Scientist: The target is the HTH-type transcriptional repressor YtrA from Coriobacteriia: MPWDFADGLPIWRQIAVRIKSDVAGGRLVPGEKIASVRDLAVQAGVNPNTMQRALAQLEQEGILRTERTSGRYVTEDAAVLEVLRGQLASGIIADLYCKLRAIGMDDDQIVAAVAAWKDEG

The starting nanobody, numbered sequentially along its chain, is: QLQLVESGGGLVQAGGSLRLSCTASGSVAFMGWFRQGPGKEREFVAYIDWDQGIKYYADSVKGRFTISRDNAKNTLYLQMNSLKSEDTAVYYCAAVISPDSIRLVWGKGTRVTVSS

Folding the sequences together gives this model.
């Protein structure tokens, strides 16, 4: 099933965020070999050039590393992985606050709601 | 060219406290502490989203260590209480300059020794 992309943001950027989330969440483990650009493009339902741009960005950020004859791998640097998790978490928290403030909640109400949330209702 | 200068390490008895400081020479987006004990891999201790102030801690230090920042001095602190021998390590300050990057800049480290 192709990946689902939102309007208004570059598709290569959404690809990069999805791969970051897979790495931080453990769907892609440290040291794992990433599928080829072609295979990933098919999976995502995107042009290979778009996928290449996303993968190149992840390499520049240090999340993926290229071995000349073997392909691309998830970084094994535990420090990089911990910072990645924190960056993603901070972005989610900021978005949560933005949305809840838009419906009139103040910061104390938001903190209380998050603290009281349970998956049982 | 971001530079990080740590201080505050030393020898302390178990149950004691130390406060580490790290001053950054420029703007940071995230800043934190990692440590490497004798014969061990470097491990995460704590770090902070500089602008939002959101703090993240390793499970092994929760409730004992507190990370904080002083924006005016561009300085990160780690208050370490109830120290255990397992906390003996070289503590490294690390920072990320941009929120869109995870490239870490590292300090030289400050040694903490916890004696029984």

Colleague: Every structure and outcome here is a computed prediction, with no experimental confirmation.

Scientist: How does predicted affinity change with the binder mutations F30E, D49S and Y56Q?

Colleague: It falls. In the starting design, our reference, all three residues touch target S90, and the two aromatic rings pack around target G86. The variant has no reliable pose. Losing the rings may matter, but no single mutation can be blamed.

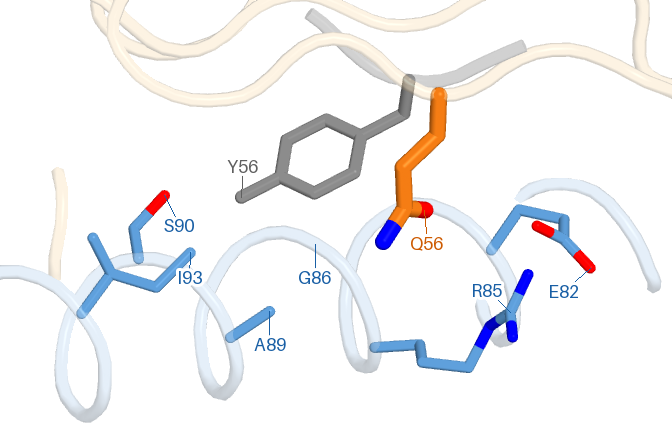
Y56Q near target G86, A89 and S90, with the old side chain gray, the new one orange and target residues blue. Each close-up shows one of several predicted models, with close polar atoms joined by dashes; the description keeps to bonds found in a majority of the models.

Scientist: Are F30L and S98I together expected to enhance or reduce affinity?

Colleague: They are expected to reduce it. Binder F30 lies against target G86, Q87 and S90, while binder S98 only grazes Q87. Leucine may cover that stretch of helix less well than a flat ring, though the variant's placement is too uncertain to tell.

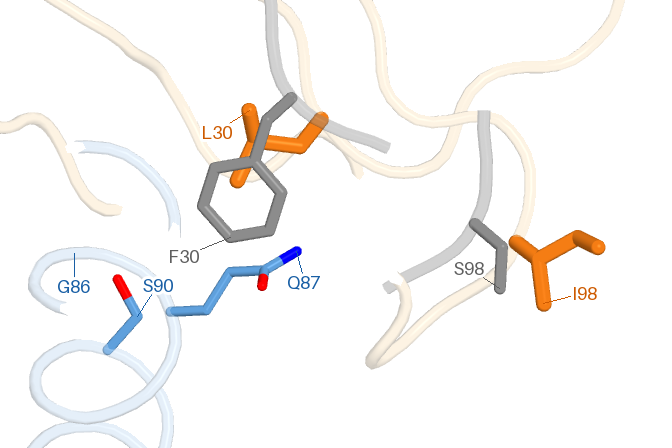
F30L and S98I beside target G86, Q87 and S90.

Scientist: Does Y47M with P99V make the binder stick better?

Colleague: No, predicted binding is worse. Binder Y47 hydrogen-bonds to the backbone of target E82 and G86, and the backbone of binder P99 bonds to target Q87. Methionine lacks tyrosine's hydroxyl, but without a dependable pose the cause stays open.

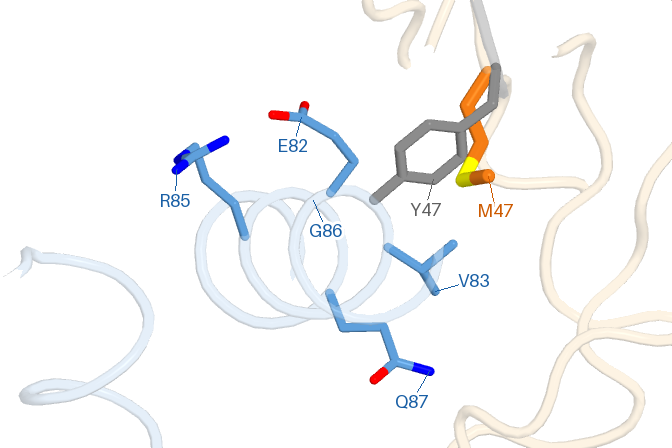
Y47M, overlaid on the reference pose, near target E82, V83 and G86.

Scientist: Describe the change in predicted affinity from Y56K alone.

Colleague: Predicted affinity falls. Binder Y56 rests on target G86 and A89, and hydrogen-bonds to the G86 backbone and to both the backbone and side chain of target S90. Lysine's contacts are unresolved, but a flexible, charged chain probably substitutes poorly for a ring lying over such small residues.

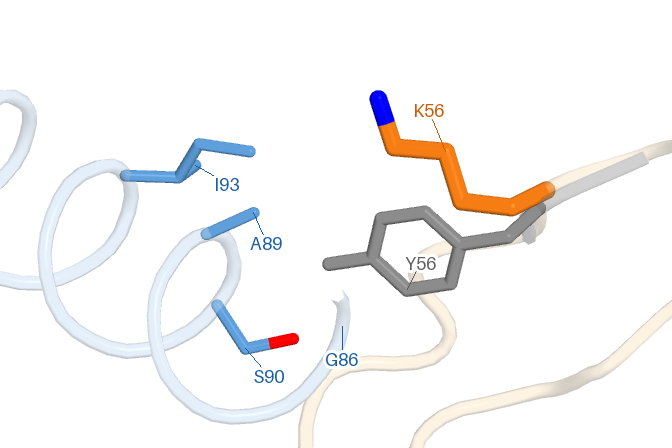
Y56K, overlaid on the reference pose, near target G86, A89 and S90.

Scientist: Should V96I plus L104H be affinity-enhancing or affinity-reducing?

Colleague: Reducing, by the prediction. Binder V96 brushes target V83 and Q87, and binder L104 sits against target A79, V80 and V83. That nonpolar patch plausibly suits leucine better than the more polar histidine, although the variant cannot be placed reliably and either mutation could contribute.

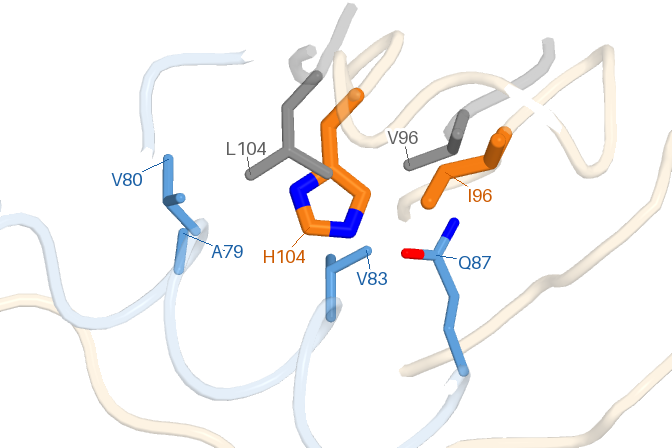
L104H and V96I with target A79, V80, V83 and Q87.

Scientist: Do D49E and R103G give a better grip on the target?

Colleague: No, modelled binding weakens. Binder D49 hydrogen-bonds to target S90, and binder R103 to the backbone of target Q60. Glutamate lengthens the first side chain and glycine removes the second, so both bonds may suffer, but there is no trustworthy pose to show it.

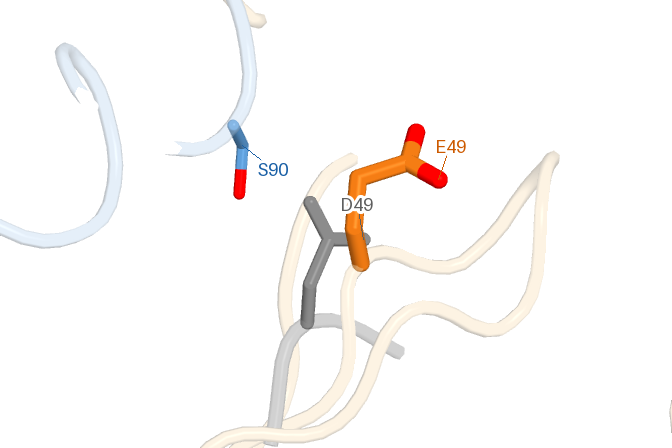
D49E beside target S90.

Scientist: What happens to predicted affinity with Y47L?

Colleague: It rises sharply, and this variant becomes the reference. The tyrosine packs against target E82, V83 and G86 and hydrogen-bonds to the helix backbone, whereas leucine simply contacts V83. I infer that a compact, nonpolar side chain lets the binder settle more comfortably against the helix, even at the cost of hydrogen bonds.

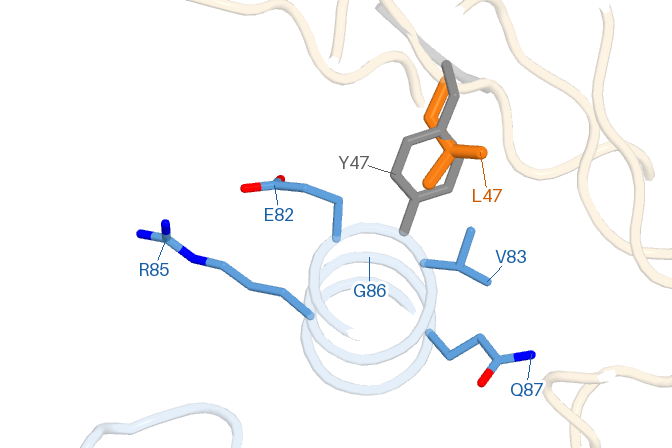
Y47L with target E82, V83 and G86.

Scientist: On that reference, is Y56D with I102L expected to enhance or reduce affinity?

Colleague: It is expected to reduce it greatly, and no clear binding pose emerges. Aspartate removes the ring covering target G86 and A89, while leucine reshapes a side chain that meets target I63, V80, V83 and L84. The first change is chemically more drastic, but their effects are not separated.

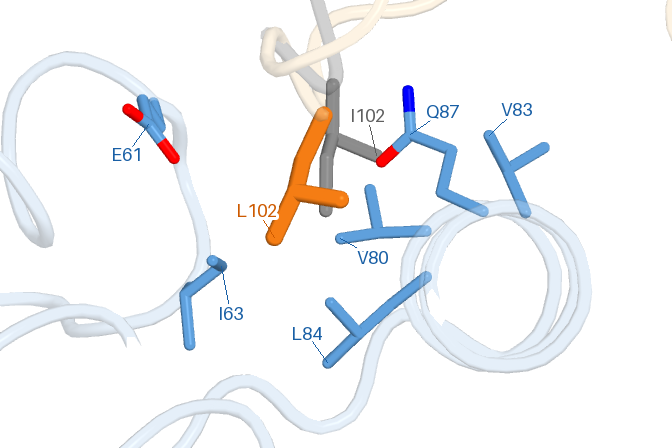
I102L, overlaid on the reference pose, among target I63, V80, V83 and L84.

Scientist: Does the binder hold on better with Y56P and P99S?

Colleague: No, predicted binding is far worse. Proline keeps none of the tyrosine's packing or hydrogen bonds and makes no lasting contact with the target. At binder position 99, a backbone hydrogen bond to target Q87 fades to a glancing touch. Both losses could contribute.

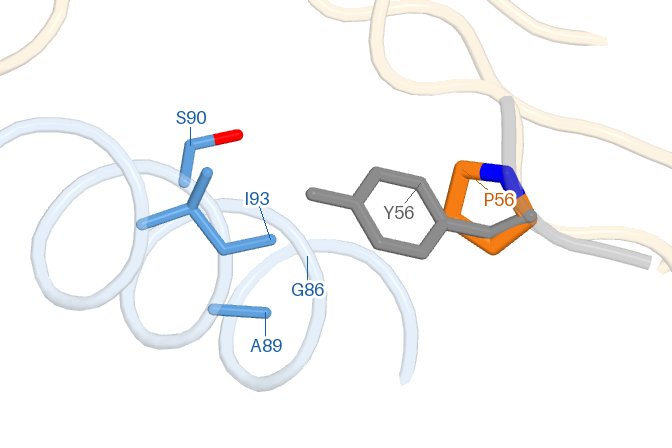
Y56P near target G86, A89 and S90.

Scientist: Describe the effect of F30R and S101A on predicted affinity.

Colleague: It falls steeply. In the reference, binder F30 lies on target G86 and Q87, and binder S101 bonds to Q87 through its backbone. Alanine could in principle keep that bond, so a charge replacing the ring is a plausible cause, but the variant's pose is uncertain.

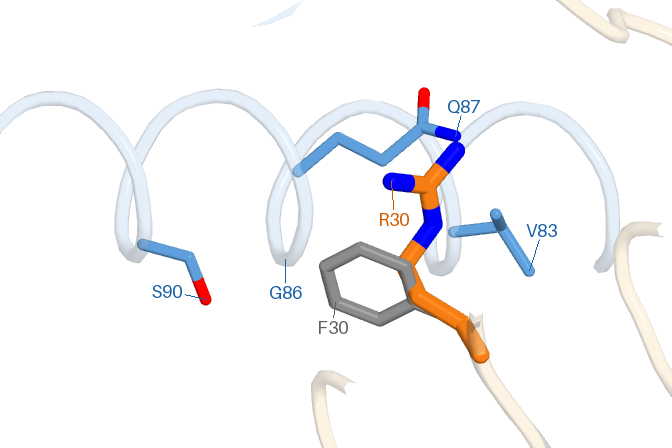
F30R, overlaid on the reference pose, near target G86, Q87 and S90.

Scientist: Is the combination of Q52G, V96T and I102A likely to enhance or reduce affinity?

Colleague: It is expected to enhance it, and all three mutations enter the reference. Binder position 52 loses its faint touch on target S90 and A94, and binder T96 only skims target V83 and Q87, where valine packs against V83. Binder A102 keeps V83 but gives up target I63, V80 and L84, gaining a backbone-to-backbone hydrogen bond with target E61.

Binder R103 also gains bonds to the backbone of target E59 and E61, while binder D49 loses its bond to target S90. A smaller residue at 102 may let the two backbones approach, though no variant isolates that mutation.

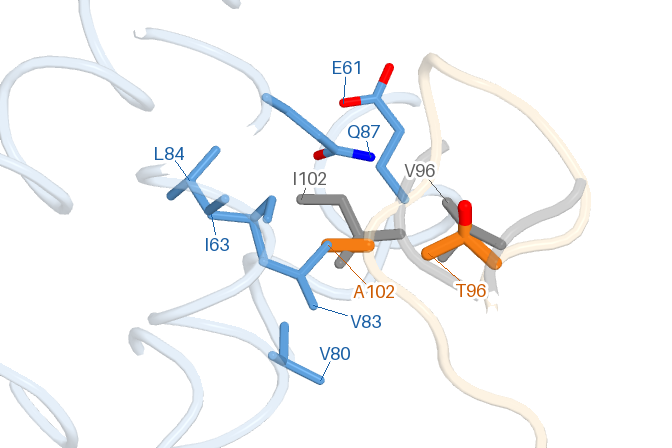
I102A and V96T with target E61, I63, V83 and Q87.

Scientist: Do F30Y, S101N and R103L make it stick better?

Colleague: No, computed binding is much worse. Binder Y30 hydrogen-bonds to target S90 but leaves G86, and binder N101 keeps the bond to target Q87 while adding contact with E61. Binder L103 retains the backbone pairing with E61 but loses arginine's bonds to target E59 and Q60. Binder L104 also slips off target V80. The new contacts apparently fail to repay these losses.

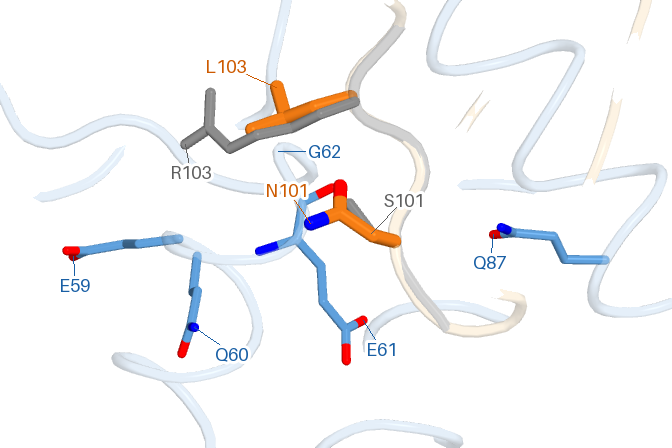
R103L and S101N with target E59, Q60, E61 and Q87.

Scientist: How does predicted affinity respond to restoring tyrosine with L47Y?

Colleague: It falls a long way. The tyrosine contacts target G86 in place of V83, and binder Y56 loses its packing on target G86 and A89 along with its bond to the G86 backbone. This suggests that the two tyrosines compete for the same part of the helix in this design.

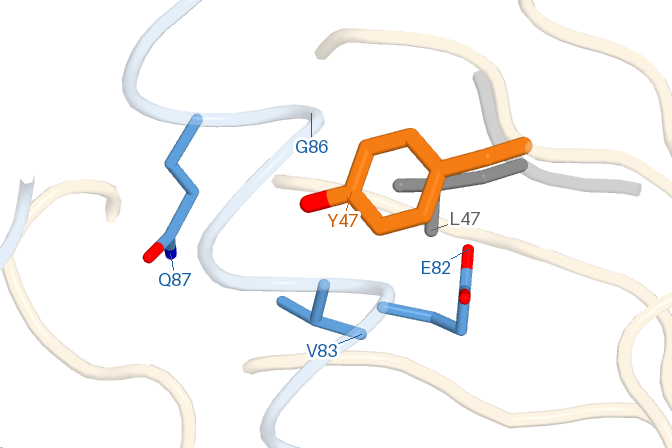
L47Y with target E82, V83 and G86.

Scientist: Is L104Y expected to be enhancing or reducing?

Colleague: Strongly reducing, in the prediction. The binder's leucine fits against target A79, V80 and V83, and with tyrosine there is no convincing pose. This mutation stands alone, so the position itself matters. A larger ring with a polar tip probably fits that hydrophobic patch poorly.

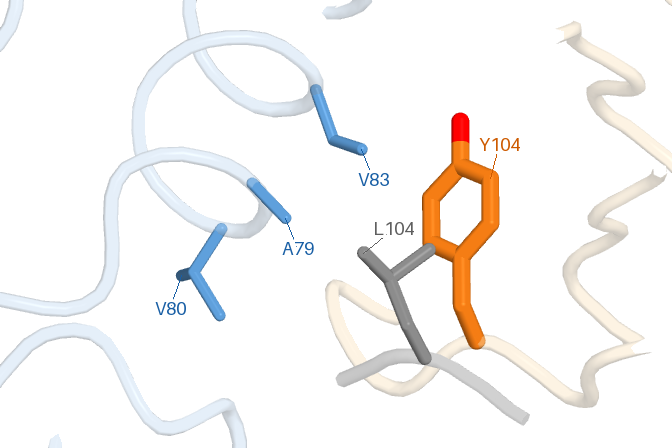
L104Y beside target A79, V80 and V83.

Scientist: Does L47W improve the binder's hold?

Colleague: No, predicted binding is worse. Tryptophan trades leucine's contact with target V83 for G86, and binder F30 loses its own contact there. Again a ring at 47 seems to displace a neighbour. Size alone cannot explain it, since the larger tryptophan costs less than tyrosine does.

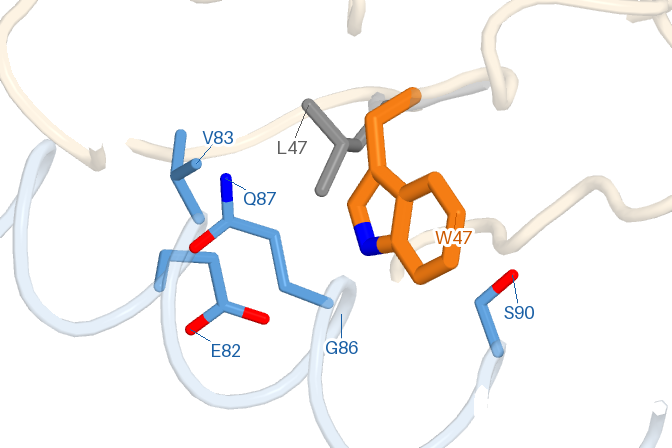
L47W near target V83, G86 and S90.

Scientist: Describe the change in predicted affinity from Y56S, D100Y and S101L.

Colleague: It drops heavily. Serine keeps a hydroxyl at binder position 56 but probably cannot span target G86, A89 and S90 as tyrosine does. In the reference, binder D100 lightly touches target E61 and Q87, and the binder's S101 backbone bonds to Q87. The variant's contacts are unresolved, so the blame cannot be divided.

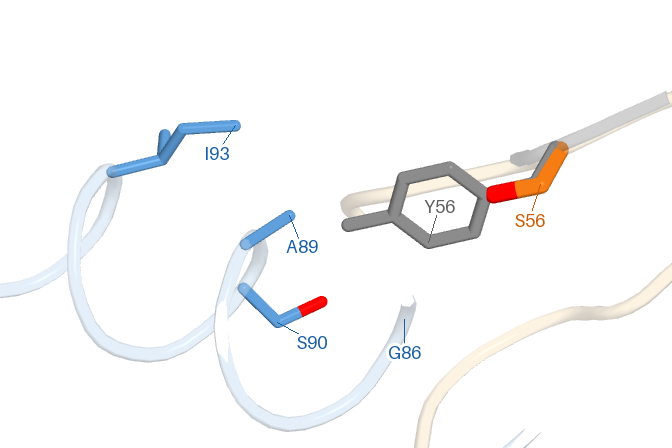
Y56S, overlaid on the reference pose, near target G86, A89 and S90.

Scientist: Would Y56T by itself enhance or reduce affinity?

Colleague: It is expected to reduce it. Threonine makes no persistent target contact, so the tyrosine's packing and hydrogen bonds around target G86, A89 and S90 disappear. Binder D49 regains its bond to S90, which apparently does not compensate.

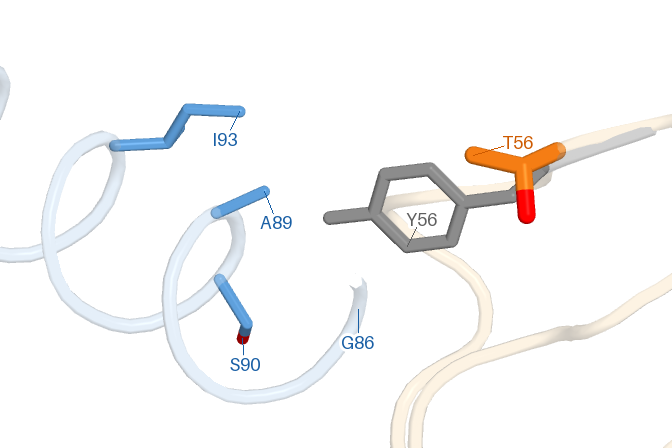
Y56T near target G86, A89 and S90.

Scientist: Do A29S and G52Q make the binder stick better?

Colleague: Yes, predicted binding improves, and both are kept. Binder position 29 has no stable target contact before or after, while the restored binder Q52 just reaches target S90 and A94. Binder D49 recovers its bond to S90, but binder F30 loses its packing there, binder P99 loses its bond to target Q87, and binder D100 comes near the like-charged target E61. These mixed changes do not clearly explain the gain.

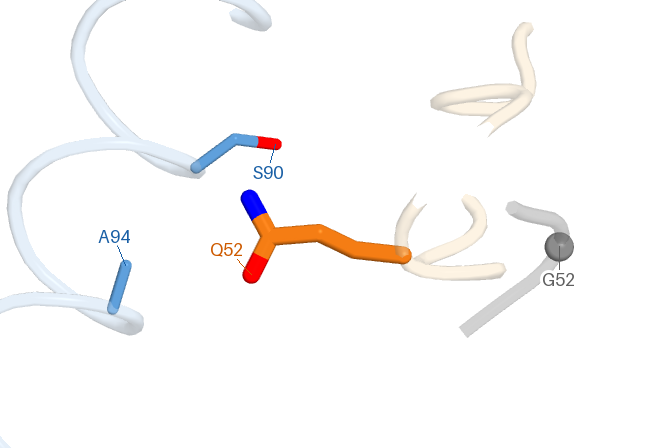
G52Q near target S90 and A94, with the earlier binder overlaid on the variant's pose.

Scientist: Which design ranks highest overall?

Colleague: That variant, which differs from the start by A29S, Y47L, V96T and I102A. Its predicted binding is far better than the starting design's, and its interface is modelled with confidence.

Its sequence is: QLQLVESGGGLVQAGGSLRLSCTASGSVSFMGWFRQGPGKEREFVALIDWDQGIKYYADSVKGRFTISRDNAKNTLYLQMNSLKSEDTAVYYCAATISPDSARLVWGKGTRVTVSS

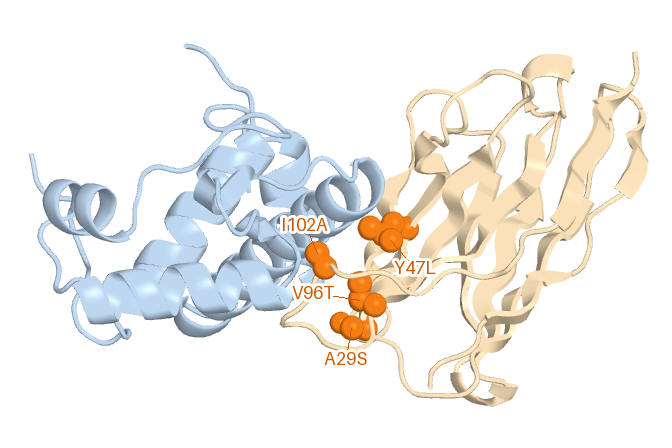
The whole final complex, with the target pale blue, the binder pale orange and side chains that differ from the start as orange spheres.

Scientist: What does this target want from a binder?

Colleague: The predictions favor mostly nonpolar cover along the target helix from A79 to I93. Binder F34, F44, L47, L104 and W106 meet the end around target A79, E82 and V83, with leucine preferred at both 47 and 104. Further along, binder F30 and Y56 lay their rings over target G86, binder I54 meets target S90 and I93, and binder D49 and Y56 hydrogen-bond to S90. Single mutations support tyrosine at 56, whereas the case for phenylalanine at 30 rests on combined changes.

Beside the helix, the predictions favor a small residue such as alanine at binder position 102 and arginine at 103, bonding to the target backbone from E59 to E61, though this too comes from combined changes. They argue against aromatic rings at binder position 47, a bulky or polar residue at 104, and replacing Y56. Extra contacts appear worthwhile only when they leave the neighbouring side chains well seated.